Substitutions in a minibinder against a (+)-neomenthol dehydrogenase-like protein

The target was a (+)-neomenthol dehydrogenase-like protein from fabids.

Target sequence: MAREPTILAPKRYAVVTGANKGIGYEICRQLASNGILVVLTARDEKRGLDAVQKLKDSGISDDLVVYHQLDVVDPDSIVSLAEFVKNNFGKLDILVNNAGIGGVALEAEAFQRAFEQSGDFPSGDQVWAEIGTQNYEMAEQCVKTNYYGARGMAEALAPLLQLSDSPRIVNVTSVLGLLKNIPNEWAKGIVG

Starting binder sequence: SRKWVEAVFFAKDGNIFTVYYLARDEEDAEREAKEIVKALAKVYGNGKLSPEDFSYKVEILES

Modelled complex:
């Protein structure tokens, strides 16, 4: 590995939501393996701490991963995380919005039903119609988790992201997320 | 002088990644998108997807 003089590069900090397993966990592992200090977040503290320990057991340096509790649909939880990042790092370089797994599960179920009814690969509109037909409360939770959670995180962390010389926000979504994607106006609000 | 960019990456498995980053102009934005697709292939693909398994669109956001 030709990354010899890491002490000369600015330290980079990342927050990953929904990160105690799956894609979020692997993102944490890859970022930390590249020398980025990662705040691994999860709603459940026990599972989050177990995930951090698993990363450390796999060879990730103790000083490159830390756990912080986060529920992306809880404004107080978001504020607590933002204060932690401000007080301990003073900036944020990378935000990965991966929380919203419930919405992905809802989309997968609706996709299955739309495919079964049509016998062919359904459009995004057909999948959303199945969601609305099957369960309004689940559709509402999908919107809350995927849209308002990511928006709330981006808004709360924007002041810290603006202090980075190379900020990056990554939103993990599905094909249905593109149709309900966070609009350009939300992105403009982050910059100012 | 740097502007926010929205890049949307489509993986062959149906997953979508929307990435916001800063770039000076279209050439800079495209150069960064090519690096991002490599990172996505490494982290998300985890040996099962290569950068060629993604397509993407890049748009500079007006302030």

All structures and effects on binding were predicted by computer, and none was measured.

The complex formed by the target and the binder bearing p.Val19Tyr was predicted to be looser than with the starting design, which served as the current lead. Val19, on the binder's second strand, had rested against target Val170. With tyrosine, the binder could not be placed reliably on the target. The large ring may have been too bulky for a site that suited a small branched side chain.

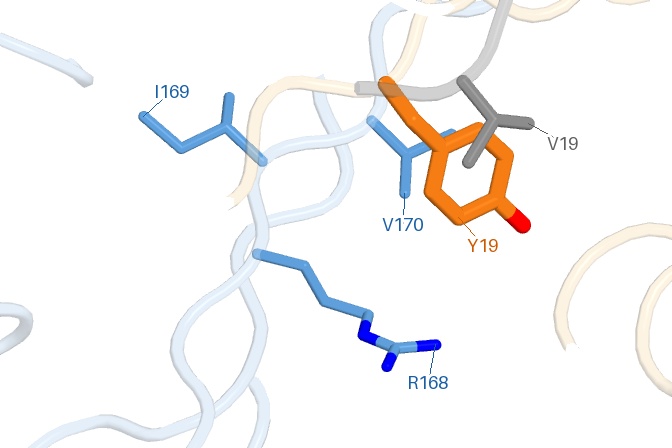
The p.Val19Tyr substitution beside target Arg168, Ile169 and Val170, with the old side chain in gray, the new one in orange and target residues in blue. Here and below, any dashes link polar atoms that lie close in one sampled model; the discussion ignores those that don't recur across predictions.

The modelled interaction made by the p.Glu6Leu mutant lost strength against the current lead. Glu6, on the binder's first strand, had made no consistent contact with the target, and the mutant had no well-defined binding position. The contacts did not explain why exchanging this charge for a hydrophobic group was costly.

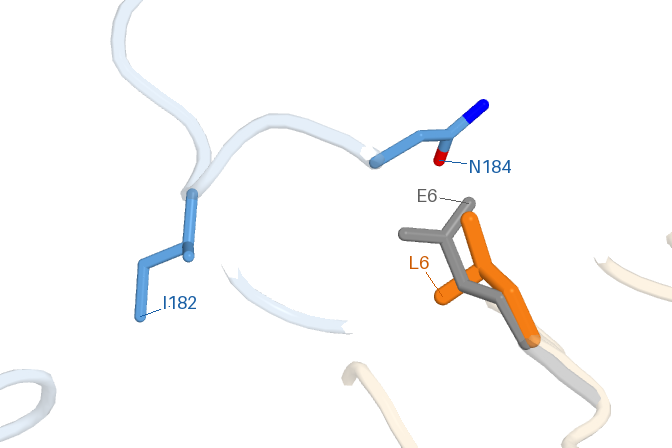
The p.Glu6Leu mutant overlaid on the earlier design's pose, near target Ile182 and Asn184.

With p.Val43Asn, binding to the target was expected to decrease relative to the current lead. Val43, on the binder's first helix, had packed against Ile27 and Gln30 on a target helix. The mutant gave no dependable model of the complex, but a polar amide was probably a poor partner for the hydrocarbon side chain of target Ile27.

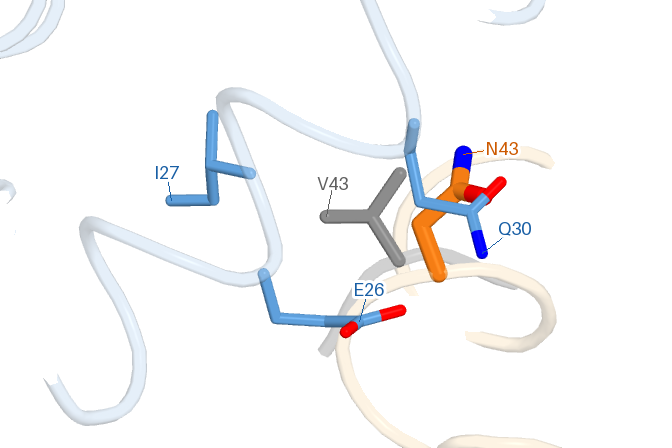
The p.Val43Asn mutant overlaid on the earlier design's pose, with target Glu26, Ile27 and Gln30.

In the predictions, the p.Phe10Leu + p.Val43Ser mutant seemed to bind less strongly than the current lead. Phe10, on the binder's first strand, had touched target Leu178, while Val43 had met target Ile27 and Gln30. The mutant's placement was uncertain. Both side chains became smaller and one became polar, so lost hydrophobic packing was plausible, although neither substitution could be blamed alone.

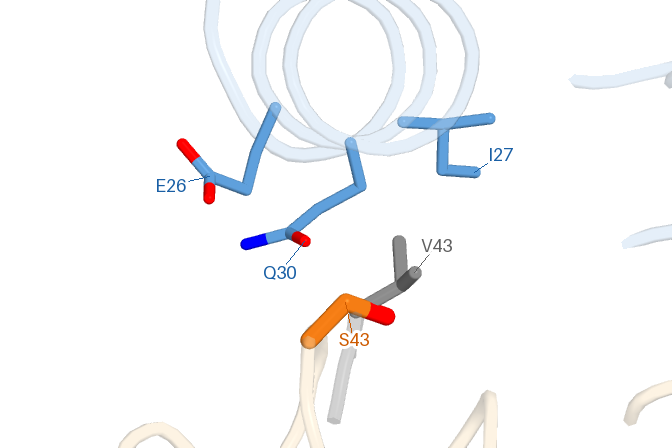
The p.Val43Ser substitution overlaid on the earlier design's pose, with target Glu26, Ile27 and Gln30.

For p.Tyr21Arg on the binder, computed affinity decreased relative to the current lead. Tyr21, on the second strand, had only grazed target Pro167, and no convincing arrangement emerged with arginine. So marginal a contact did little to explain the result. The aromatic ring may have helped support the binder's own fold.

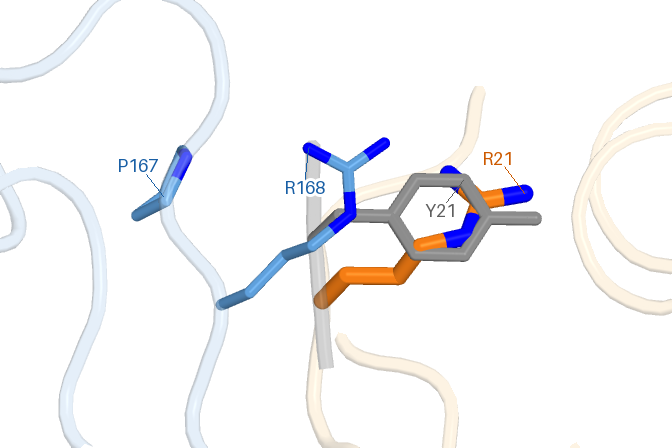
The p.Tyr21Arg substitution with target Pro167 and Arg168.

The complex with the binder bearing p.Phe17Lys + p.Tyr20Phe was predicted to be looser than with the current lead. On the binder's second strand, Phe17 had lain against target Val172, while Tyr20 had packed against target Ile169 and paired with it through a backbone hydrogen bond. The mutant's contacts could not be established. It introduced a charge at a hydrophobic contact and removed a hydroxyl, and these effects were not separable. The starting design remained the current lead.

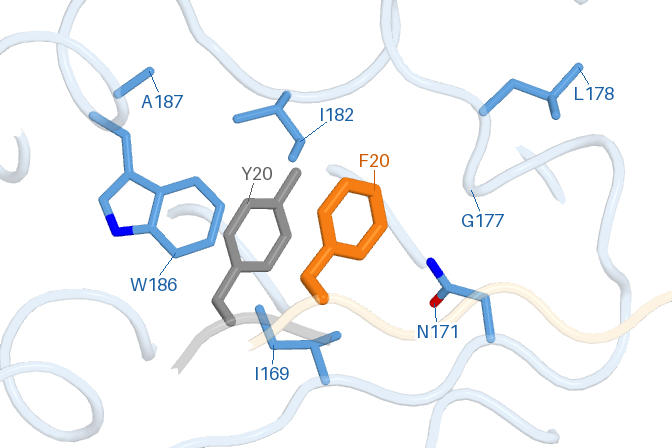
The p.Tyr20Phe substitution among target residues including Ile169, Asn171, Trp186 and Ala187.

The modelled interaction made by the p.Phe10Val + p.Val43Ile mutant gained strength over the current lead. Binder Val10 gave up the contact that phenylalanine had made with target Leu178. Binder Ile43 met target Gln30 and Leu31, where valine had met Ile27 and Gln30, and neighbouring binder Lys42 gained a hydrogen bond to target Asn34. The extra carbon of isoleucine may have improved the fit between the helices, but neither substitution was tested alone. Both were carried forward.

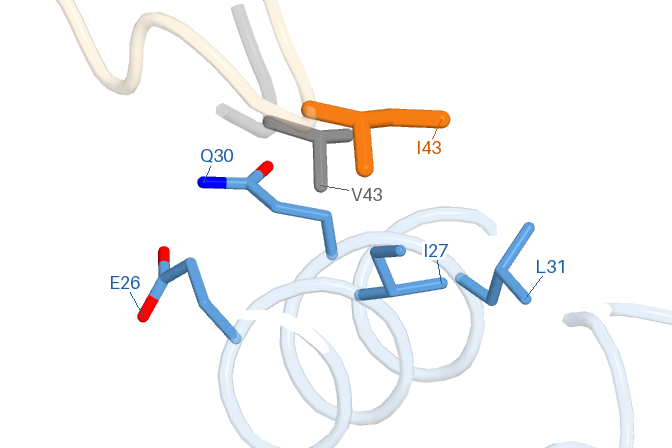
The p.Val43Ile substitution with target Glu26, Ile27, Gln30 and Leu31.

Once p.Phe17Gln was introduced, binding was expected to decrease sharply relative to the current lead. Binder Phe17 had covered Val170 and Val172 on the target's strand, whereas the glutamine mutant found no reliable position. These valines apparently needed a hydrophobic partner, a reading also consistent with the earlier mutant containing Lys17.

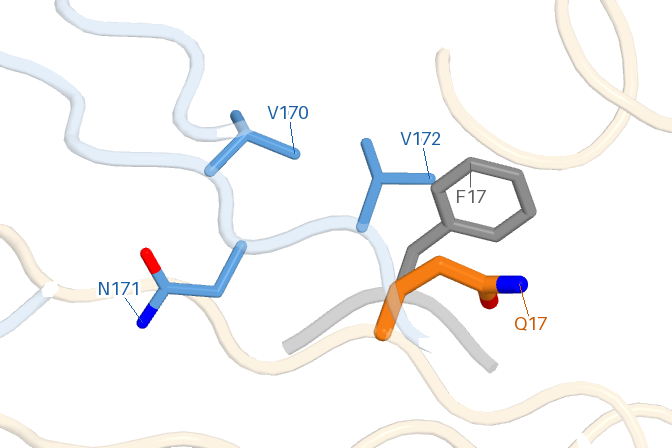
The p.Phe17Gln substitution with target Val170, Asn171 and Val172.

The p.Tyr20Leu mutant seemed, as modelled, to bind less strongly than the current lead. Like tyrosine, binder Leu20 made a backbone hydrogen bond with target Ile169 and packed against it, so no lost contact accounted for the decline. A broad aromatic ring may have covered this surface better than leucine could.

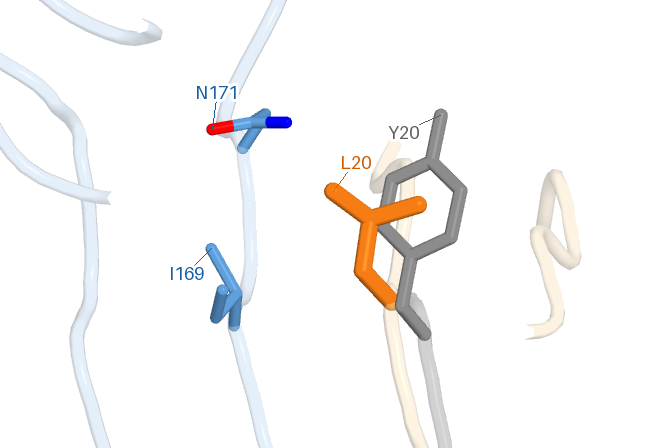
The p.Tyr20Leu substitution with target Ile169 and Asn171.

With p.Thr18Phe on the binder, predicted affinity fell far below that of the current lead. Thr18, in the binder's second strand, had formed a backbone hydrogen bond with target Asn171. No trustworthy geometry was obtained for the mutant. Threonine branches close to the backbone and favors strands, and a much larger ring may have been hard to accommodate where the strands paired.

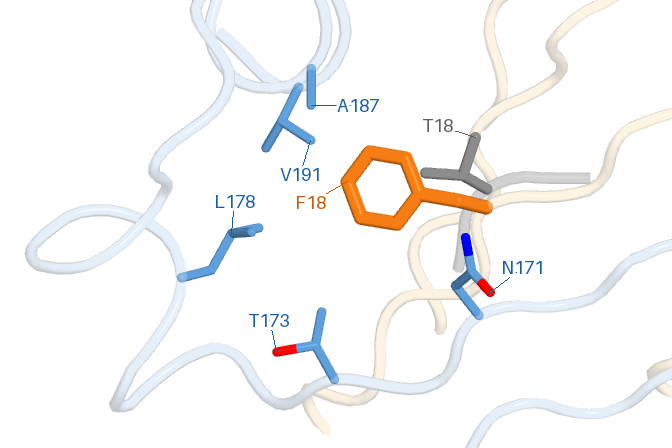
The p.Thr18Phe substitution with target Asn171, Thr173, Leu178, Ala187 and Val191.

The complex formed with the binder bearing p.Ile36Pro was computed to be looser than with the current lead. Ile36, in the binder's first helix, had leaned on target Arg168, which proline scarcely reached. The binder shifted, and its Glu32 lost a salt bridge to the same arginine. Proline lacks the backbone hydrogen that helices use for bonding, so it probably distorted the helix carrying both positions.

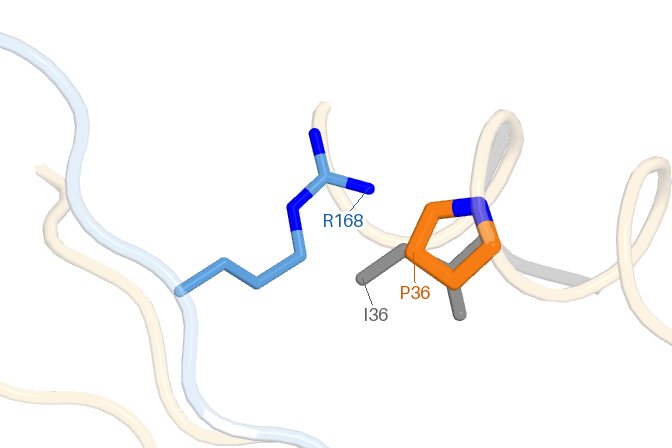
The p.Ile36Pro substitution beside target Arg168, with the old binder overlaid on the new pose.

The predicted interaction made by the p.Asn46Gly mutant kept roughly the strength of the current lead. Asn46, in a binder loop, had hydrogen-bonded to target Gln30, while glycine made no lasting contact. The binder moved, and its Lys42 also lost the bond to target Asn34. These polar contacts perhaps contributed little, as is common where water competes for the same groups. The substitution was not kept.

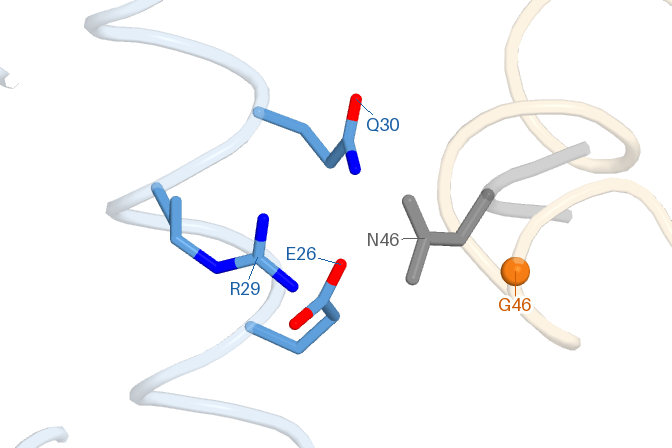
The p.Asn46Gly substitution with target Glu26, Arg29 and Gln30.

With p.Asn15Met, binding was expected to increase greatly relative to the current lead. Asn15, on the binder's second strand, had touched target Val175, whereas methionine reached Ile23, Ile101 and Val104. The binder shifted, and its Ile16 gained packing against target Ser174 and Val175. A long, flexible, nonpolar side chain probably suited this hydrophobic patch much better than a short amide. This mutant became the current lead.

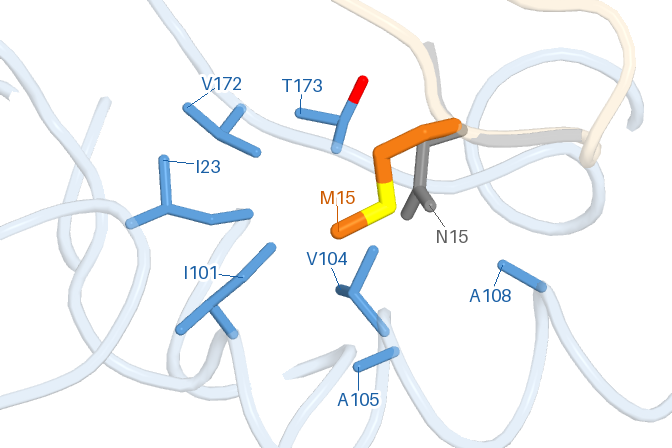
The p.Asn15Met substitution near target Ile23, Ile101, Val104 and Ala105, with the old binder overlaid on the new pose.

In the predictions, the p.Ile43Asn mutant seemed to bind far less strongly than the current lead. By this stage binder Ile43 sat against target Ile27 and Gln30, and asparagine retained only the Gln30 contact. Together with the earlier asparagine and serine mutants, this suggested that the target helix needed a hydrophobic partner here.

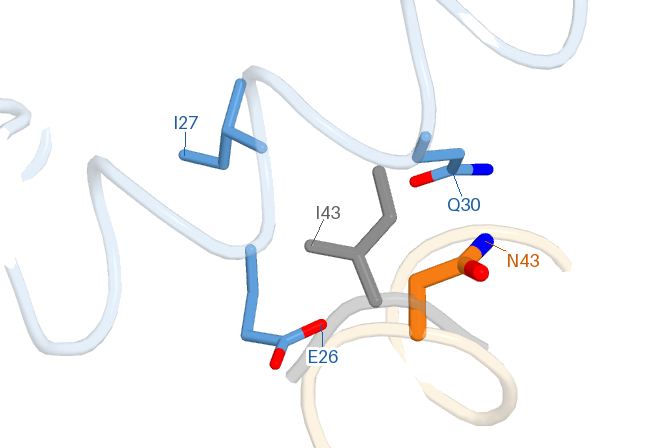
The p.Ile43Asn substitution with target Glu26, Ile27 and Gln30.

For p.Ile16Val on the binder, computed affinity increased relative to the current lead. This second-strand position kept its backbone hydrogen bond with target Thr173 and its packing against Ser174 and Val175, but no longer reached Leu178. Binder Gly14 gained a backbone hydrogen bond with target Val175. The shorter side chain may have let the strands pair over a longer stretch, and it was carried forward.

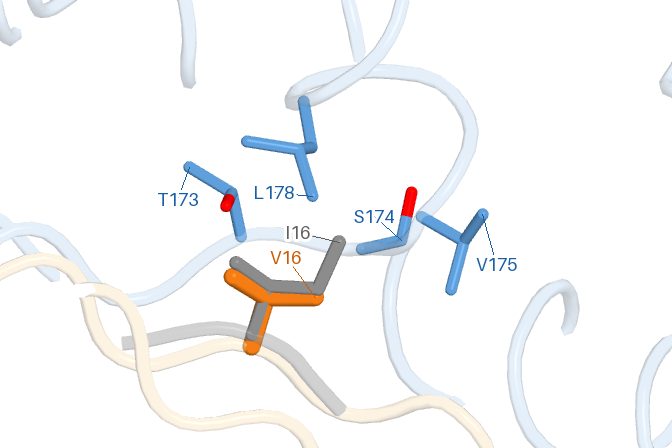
The p.Ile16Val substitution with target Thr173, Ser174, Val175 and Leu178.

The modelled interaction made by the p.Thr18Phe mutant, this time in a binder carrying Met15 and Val16, lost strength against the current lead. Binder Phe18 kept the backbone bond with target Asn171 and added packing against Thr173, Leu178 and Ile182. Binder Val16 also gained packing against target Thr173, while binder Val8 lost its contact with target Leu178. The ring may have crowded out a better fit despite its added contacts, and threonine was retained.

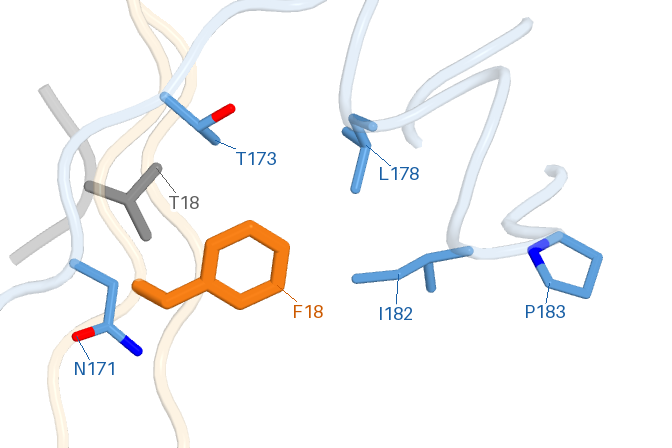
The p.Thr18Phe substitution with target Asn171, Thr173, Leu178, Ile182 and Pro183.

The best design overall carried p.Phe10Val + p.Asn15Met + p.Ile16Val + p.Val43Ile. It was predicted to bind far better than the starting design, and its interface was modelled with confidence.

Final binder sequence: SRKWVEAVFVAKDGMVFTVYYLARDEEDAEREAKEIVKALAKIYGNGKLSPEDFSYKVEILES

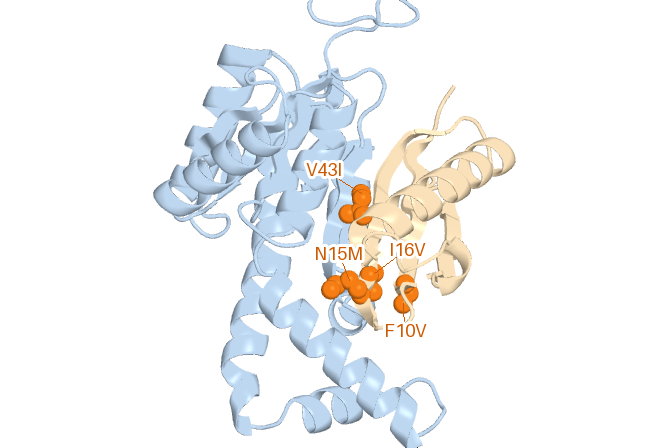
The whole final complex, with the target in pale blue, the binder in pale orange and the side chains that differ from the start as orange spheres.

Overall, the predictions favored a binder that paired its second strand with the target's strand, with backbone hydrogen bonds from binder Gly14, Val16, Thr18 and Tyr20 to target Val175, Thr173, Asn171 and Ile169, respectively. Along that binder strand, they favored methionine at 15 for the patch around target Ile101 and Val104, compact branched residues at 16, 18 and 19, and aromatic rings at 17, 20 and 21. On the binder's helix, they favored a branched hydrophobic residue at 43 facing target Ile27 and Gln30, with Glu32 and Ile36 engaging target Arg168. Binder Arg2, Trp4, Val8, Leu22 and Tyr44 also contacted the target but were never varied.

The predictions disfavored polar side chains at binder positions 17 and 43, bulky rings at 18 and 19, and proline in the helix at 36. They also went against arginine at 21 and leucine at 20 or at 6, where the final design's glutamate touched target Asn184.